The target is D-dopachrome decarboxylase.

Target sequence: MPFVELDTNLPAGRVPAGLEKRLCAATAAILSKPEDRVNVTLRPGLAMAVNGSTDPCAQLIISSIGVVGTAEENRGHSARFFEFLTKEMGLGQDRVPSEAPRRVRE

Starting nanobody, numbered sequentially rather than by an antibody scheme: EVQLVESGGGVVQPGGSLRLSCAASGFTISDYWMMWYRQAAGIERELIATIFTDGITSYVDSVKGRFTISRDNSENTMYLQMNSLRAEDTGLYYCARLSYGDKESIYWGQGTLVTVSS

Co-folded model of the target and the binder:
């Protein structure tokens, strides 16, 4: 069951409406999982800095219960998440640091 | 206006094959993630296959090795080749497009019915 956290310093009014729902659909497509098993939390308006800058940015953290994929599969997943976020939020990939999926026991 | 029109559904015996088509208009199909969903009676739609903008595909376990998603960018059409069909594959099959920044999270076609029965 994937858990997706999207943190951003964009104010809530600048985050596209319905982004959390569309991120559920995107995650389901990328991970080949049922959409109704994807959990998304969207946190706008945060105090954040990426690469030392407080310019608009976001961080995506994906956790799943069970075994994470290979390093090659994870790099492919990250690229698709960046494509989605760039199109939705207008952020360059240097403003969205990626983290490898973490294994969550149980 | 975004439109997705499915065709190719029908009645087929177990072990048989069908090819579904999704004709897209109002957008360029290769610019978006395109998906096939299916819905059995009384169940919510389930994602079964995806083709990404770069042409890479993914499948849920229940159809891997039996179904193939593809597209023909010159015809702006997506396909689902379904082989080794089973009774459990019976349902409405929907073409879908992921949305970006729109009020709809997914744009849907009307559905085409696939019935697998002896």
């Amino acid at each position: 069951m994937p858990f997706v956290e999207l943190d951003t310093n964009l104010p809530a009014g600048r985050v596209p409406a319905g982004l959390e729902k569309r991120l559920c659909a995107a995650t389901a497509a990328i991970l080949s999982k049922p959409e109704d098993r994807v959990n998304v939390t969207l946190r706008p308006g945060l105090a954040m800095a990426v690469n030392g800058s407080t310019d608009p940015c976001a961080q995506l953290i994906i956790s799943s219960i069970g075994v994470v994929g290979t390093a090659e599969e994870n790099r492919g997943h990250s690229a698709r998440f960046f494509e989605f976020l760039t199109k939705e939020m207008g952020l360059g990939q240097d403003r969205v640091p990626s983290e490898a999926p973490r294994r969550v026991r149980e | 206006e975004v439109q997705l029109v499915e065709s190719g559904g029908g009645v087929v015996q177990p072990g048989g094959s069908l090819r579904l088509s999704c004709a897209a208009s109002g957008f360029t199909i290769s610019d978006y993630w395109m998906m096939w969903y299916r819905q059995a009676a009384g169940i919510e739609r389930e994602l079964i296959a995806t083709i990404f903008t770069d042409g890479i595909t993914s499948y849920v376990d229940s159809v891997k090795g039996r179904f193939t998603i593809s597209r023909d960018n010159s015809e702006n059409t997506m396909y689902l080749q379904m082989n080794s069909l089973r009774a459990e594959d019976t349902g409405l099959y929907y073409c879908a497009r992921l949305s970006y920044g729109d009020k709809e999270s997914i744009y849907w076609g009307q559905g085409t019915l696939v019935t697998v029965s002896s």

All structures and binding outcomes here are computed predictions, and none comes from an experiment.

## Variant 1: W33G and Y59I

Together, W33G and Y59I are predicted to render the binder far less potent than the starting design, which remains the template. Binder W33, in CDR1, lies against target A26, I30, R80, E83 and F84 and hydrogen-bonds to E83, whereas binder Y59 only grazes target S32. The variant cannot be placed reliably, so its contacts are unknown. Stripping a large ring from this partly hydrophobic surface is the likelier cause, although neither substitution is tested alone.

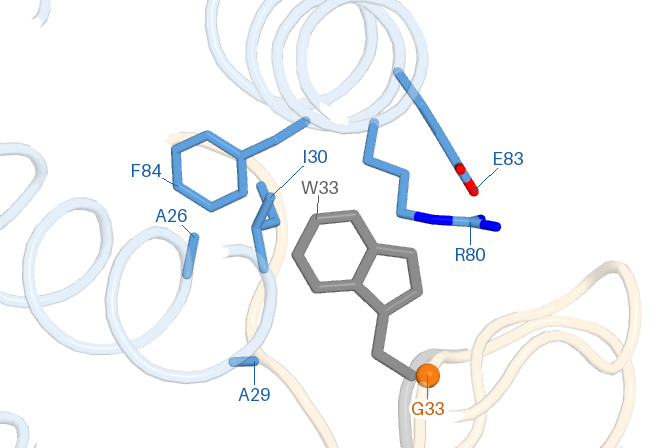
W33G overlaid on the template's pose, with the old side chain in gray, the new residue in orange and target A26, I30, R80, E83 and F84 in blue. Dashes in these pictures mark polar contacts in a single prediction; the discussion ignores those that don't recur across predictions.

## Variant 2: I106F

The prediction for I106F is affinity-enhancing. Both side chains at this CDR3 position rest against target A25, and the broader ring may cover that small nonpolar residue more fully. Nearby, binder L98, S105 and the S99 backbone gain interactions with target R22, while binder E44 no longer sits close to the like-charged target D36. Hydrogen bonds from binder S58 to target S32 and from the binder D102 backbone to R22 are lost. I106F enters the template.

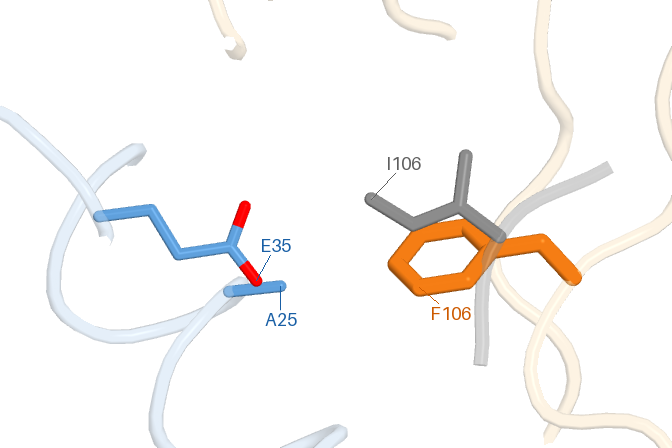
I106F beside target A25 and E35.

## Variant 3: Y100F

The Y100F variant is predicted to perform on par with the template. Either ring at this CDR3 position contacts target F84, K87 and E88, which suggests that the tyrosine hydroxyl adds little. The template keeps Y100.

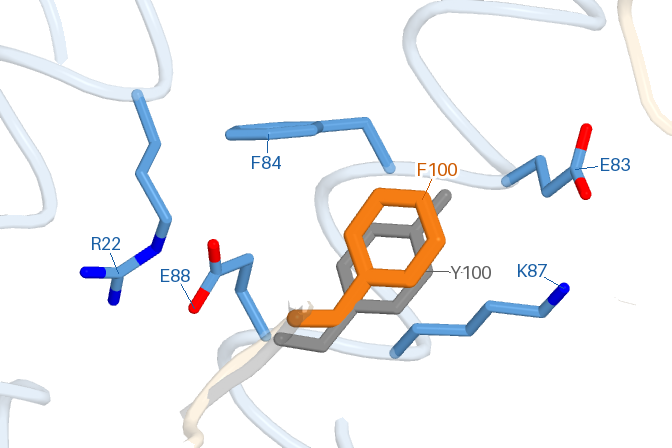
Y100F with target F84, K87 and E88.

## Variant 4: S99A and S105D

S99A with S105D makes the binder more potent in the prediction. Binder S105 hydrogen-bonds to target R22, whereas D105 forms a salt bridge with it and also contacts target K21. Binder residue 99 loses its backbone hydrogen bond to R22, and binder S58 regains its bond to target S32. A carboxylate plausibly suits these two basic neighbors, but the gain cannot be assigned to either substitution alone. Both are carried forward.

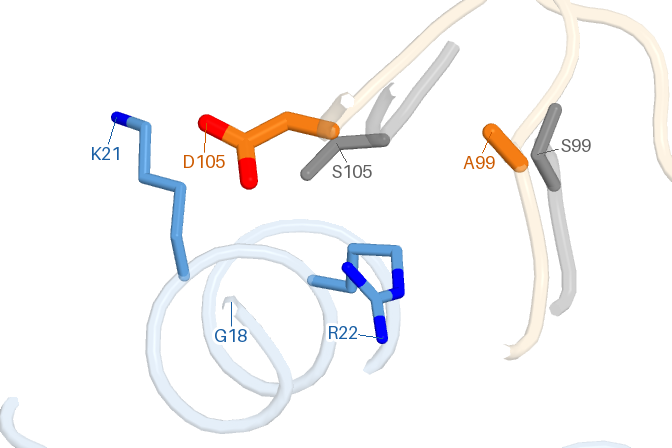
S99A and S105D near target G18, K21 and R22.

## Variant 5: Y100F and D105P

The pair Y100F and D105P is computed to be affinity-reducing. Binder F100 retains the contacts with target F84, K87 and E88, but P105 gives up both the salt bridge to target R22 and the contact with target K21. Since Y100F alone is neutral on the previous template, proline is the probable cause. It has no polar side chain to offer and may also constrain the loop. Neither substitution is kept.

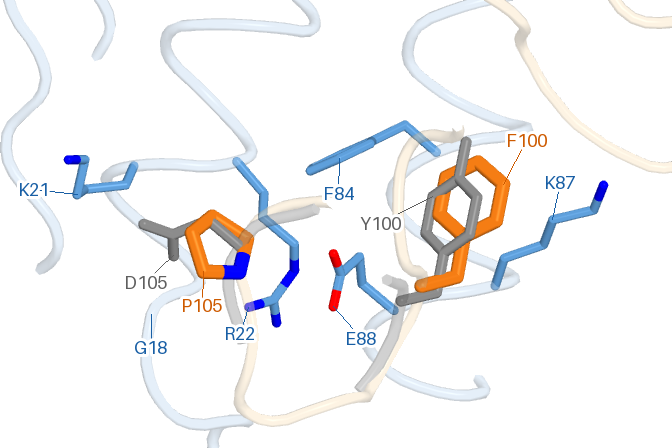
Y100F and D105P with target K21, R22, F84, K87 and E88.

## Variant 6: M35Y

The M35Y variant is expected to bind less well than the template. Binder M35, in CDR1, makes only marginal contact with target A25 and A29, while tyrosine settles against A29. That added contact does not explain the decline, though a rigid ring may fit here less easily than flexible methionine. M35 stays.

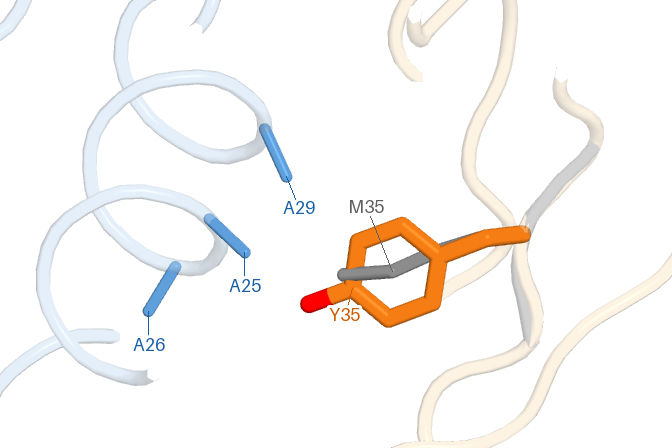
M35Y facing target A25, A26 and A29.

## Variant 7: Y100Q and D105A

Combining Y100Q and D105A lowers the binder's predicted potency. Binder Q100 still reaches target K87 but loses the ring's contacts with F84 and E88. Binder A105 loses the salt bridge to target R22 and the contact with target K21. Either loss could matter, and the template is unchanged.

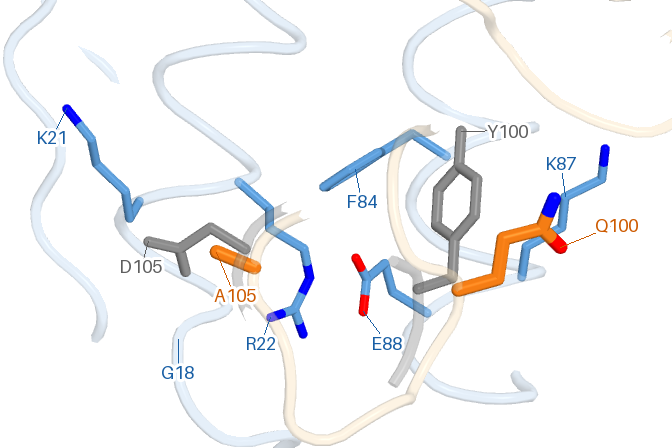
Y100Q and D105A among target K21, R22, F84, K87 and E88.

## Variant 8: I56E and D105S

I56E with D105S is modelled as affinity-enhancing. Binder residue 105 returns to serine, trading the salt bridge to target R22 for a hydrogen bond to the target G18 backbone while staying against K21. In CDR2, binder I56 leans on target R80, but E56 hardly reaches it, so any benefit there may come from longer-range charge attraction.

Elsewhere, binder M35 gains contact with target A25 and the binder A99 backbone bonds to R22, while binder S58 and G101 lose hydrogen bonds to target S32 and E88, respectively. The two substitutions cannot be credited separately, but the salt bridge at 105 appears dispensable in this setting. Both enter the template.

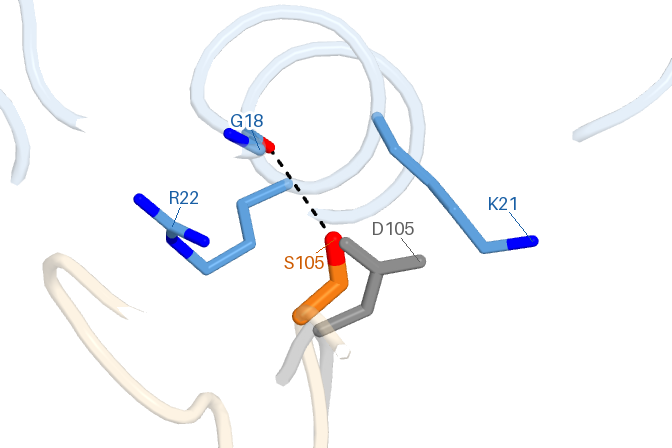
D105S beside target G18, K21 and R22.

## Variant 9: K103A

In predicted binding, the K103A variant is about level with the template. Lysine and alanine alike only skim target A17 and G18, so this CDR3 side chain probably contributes little to the interface. The template retains K103.

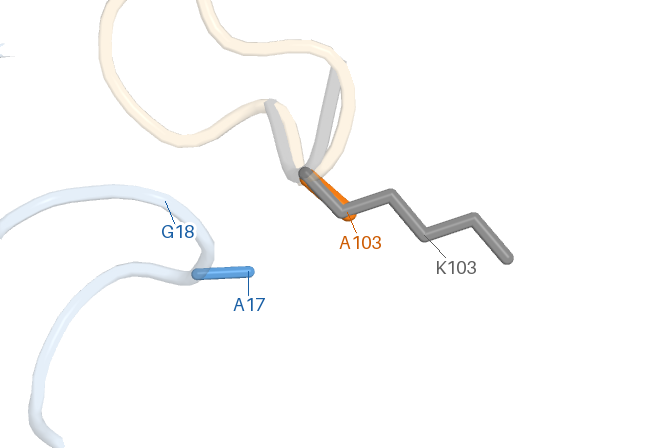
K103A near target A17 and G18.

## Variant 10: Y100R

Y100R is predicted to leave the binder less potent. The ring's packing against target F84, K87 and E88 disappears, and arginine brings a positive charge close to K87. The backbones of binder A99 and D102 also lose their hydrogen bonds to target R22. Lost packing and charge repulsion seem to outweigh the gains, which include a salt bridge from binder E56 to target R80. The substitution is not kept.

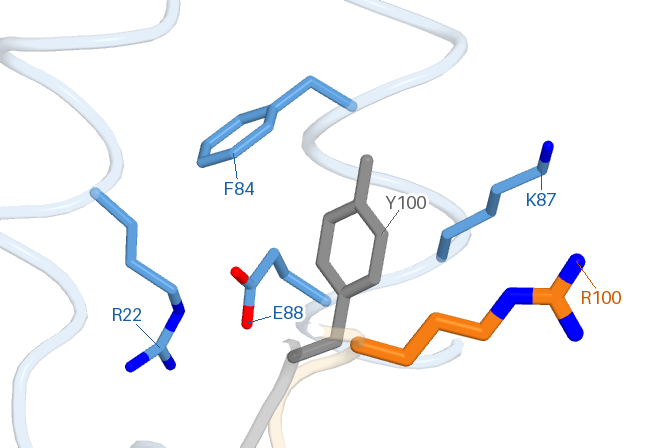
Y100R with target R22, F84, K87 and E88.

## Variant 11: L98W

The computed effect of L98W is strongly affinity-reducing. Binder L98, in CDR3, touches target R22 and F84, and tryptophan adds A25 and A26. However, other interactions give way: the binder D31 backbone bond to target K87, the binder M35 contact with target A25 and the binder Y37 hydrogen bond to target E35. The bulky ring probably keeps the rest of the binder from seating properly, so more contact at one position need not mean a better interface. L98 stays.

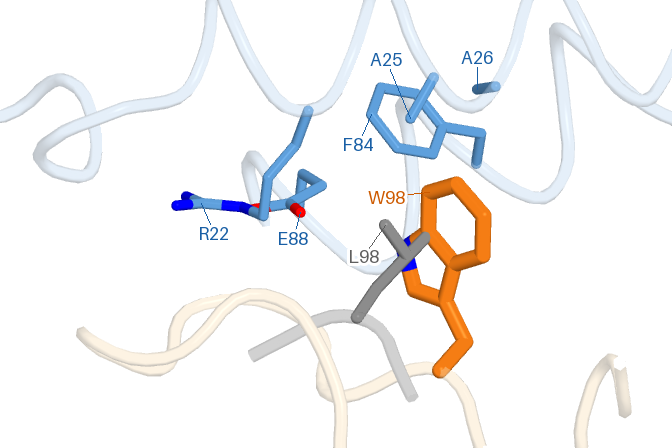
L98W amid target R22, A25, A26 and F84.

## Variant 12: T53K and Y100D

The variant with T53K and Y100D is predicted to perform far worse than the template. In CDR2, binder T53 hydrogen-bonds to target E83. K53 forms a salt bridge there instead, but also approaches the like-charged target K87. Binder D100 pairs with K87 while losing contact with target F84 and E88, and hydrogen bonds from binder D31, A99 and S105 vanish. The new salt bridges apparently cannot make up for these changes, though each substitution's share is unknown. Neither is retained.

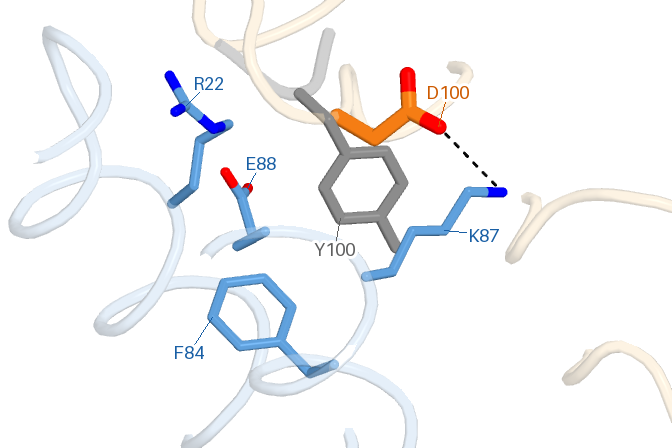
Y100D beside target F84, K87 and E88.

## Variant 13: Y100K

Y100K renders the binder less potent in the model. Lysine might seem a natural partner for target E88, yet it only brushes that residue and loses the ring's contacts with target F84 and K87. Binder D102 and S105 also lose hydrogen bonds to target R22 and G18, respectively. Taken with the other substitutions at 100, this suggests that the site needs an aromatic surface more than a charge. Y100 stays.

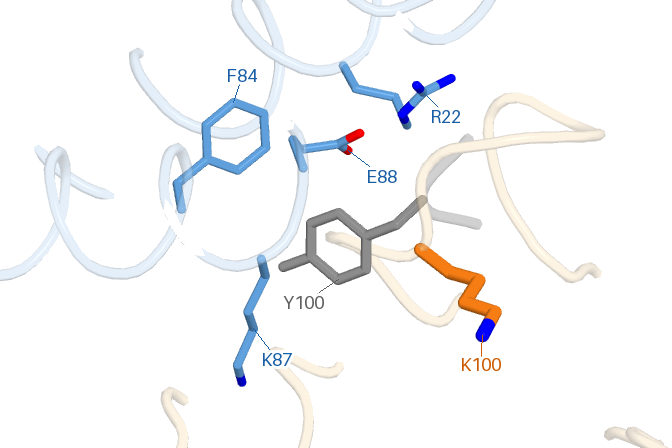
Y100K near target F84, K87 and E88.

## Variant 14: S105Y

S105Y is predicted to be affinity-reducing. Binder S105 hydrogen-bonds to the target G18 backbone and touches target K21. Tyrosine lies against both residues but makes no such bond, presumably because its hydroxyl sits much farther from the binder's main chain. The template keeps serine.

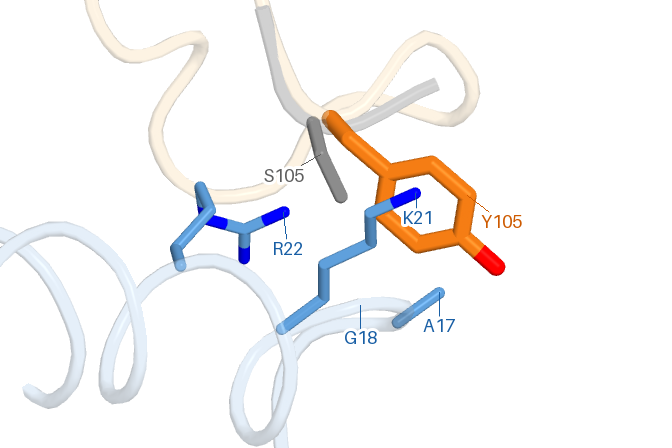
S105Y with target A17, G18, K21 and R22.

## Variant 15: Y32Q and L98R

With Y32Q and L98R, predicted binding falls far below that of the template. Binder Y32 has only a glancing contact with target K87, whereas binder L98 sits against target R22 and F84. No dependable bound arrangement emerges for the variant. Arginine at 98 would put a positive charge beside R22 and a hydrophobic ring, which makes it the likelier cause, but Y32Q may contribute. Neither is carried forward.

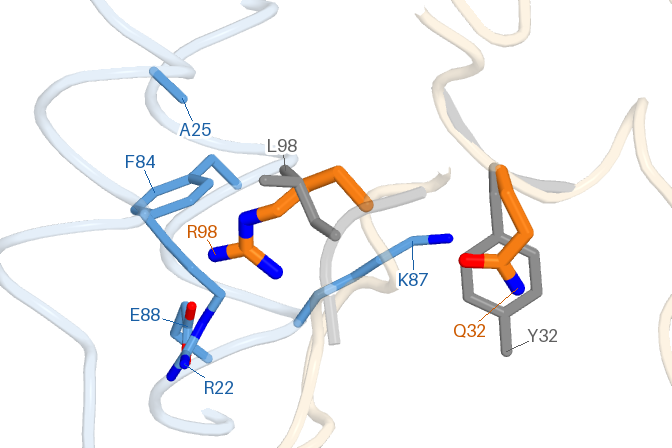
Y32Q and L98R overlaid on the template's pose, with target R22, A25, F84, K87 and E88.

## Variant 16: M35Y and S105Y

M35Y and S105Y together are expected to make the binder less potent. Binder residue 35 shifts its contact from target A25 to A29, and binder Y105 again lacks the hydrogen bond to the target G18 backbone. Binder E56 gains a salt bridge to target R80 and binder S58 a hydrogen bond to target S32, apparently without compensating. Each substitution is also unfavorable alone, so both may contribute. The template stands.

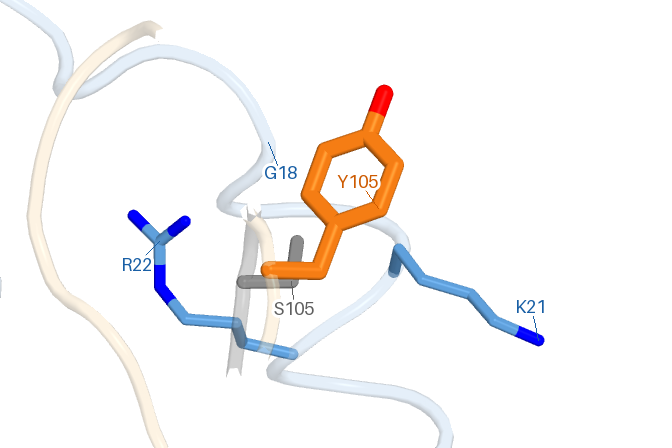
S105Y beside target G18, K21 and R22.

## What the predictions favor

The best design overall is variant 8, which differs from the start by I56E, S99A and I106F. It is predicted to bind far better than the starting nanobody, and its interface is modelled with confidence.

Final sequence: EVQLVESGGGVVQPGGSLRLSCAASGFTISDYWMMWYRQAAGIERELIATIFTDGETSYVDSVKGRFTISRDNSENTMYLQMNSLRAEDTGLYYCARLAYGDKESFYWGQGTLVTVSS

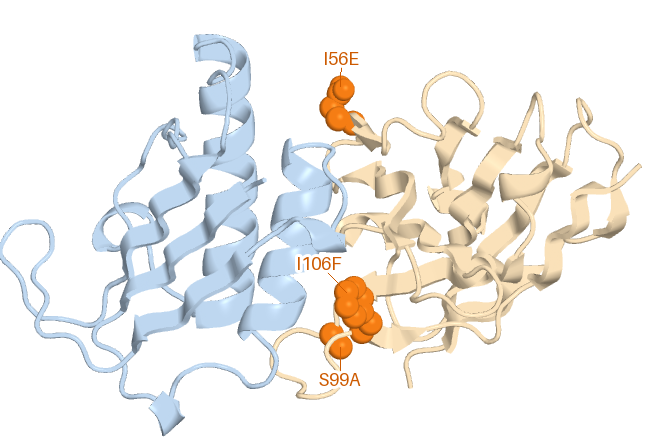
The whole final complex, with the target in pale blue, the binder in pale orange and the side chains changed by I56E, S99A and I106F as orange spheres.

The predictions favor aromatic and aliphatic side chains against the target's helices. Binder W33 covers the surface around target I30 and F84, leucine at 98 fits against R22 and F84, and tyrosine or phenylalanine at 100 spans F84, K87 and E88. Phenylalanine is preferred to isoleucine at binder position 106, where it meets target K21 and A25, and methionine to tyrosine at 35. Binder L47, T50 and F52 extend the contact around target A29, although no variant tests them.

Polar interactions complete the modelled interface: binder T53 with target E83, binder D54 with target R80, binder Y37 with target E35, and the CDR3 backbone with target R22. At binder position 105, the favored designs carry a small polar residue, serine or aspartate. Binder E56 and A99 belong to the best design, but each arrives with a second substitution, so their individual value is uncertain.

The predictions argue against replacing the ring at binder position 100 with a charged side chain, enlarging 98 to tryptophan, or placing tyrosine at 35 or 105. With less certainty, because they come from paired substitutions, they also disfavor glycine at 33, arginine at 98 and proline at 105. An added salt bridge or a larger side chain appears to be a poor trade when it costs the packing and hydrogen bonds already in place.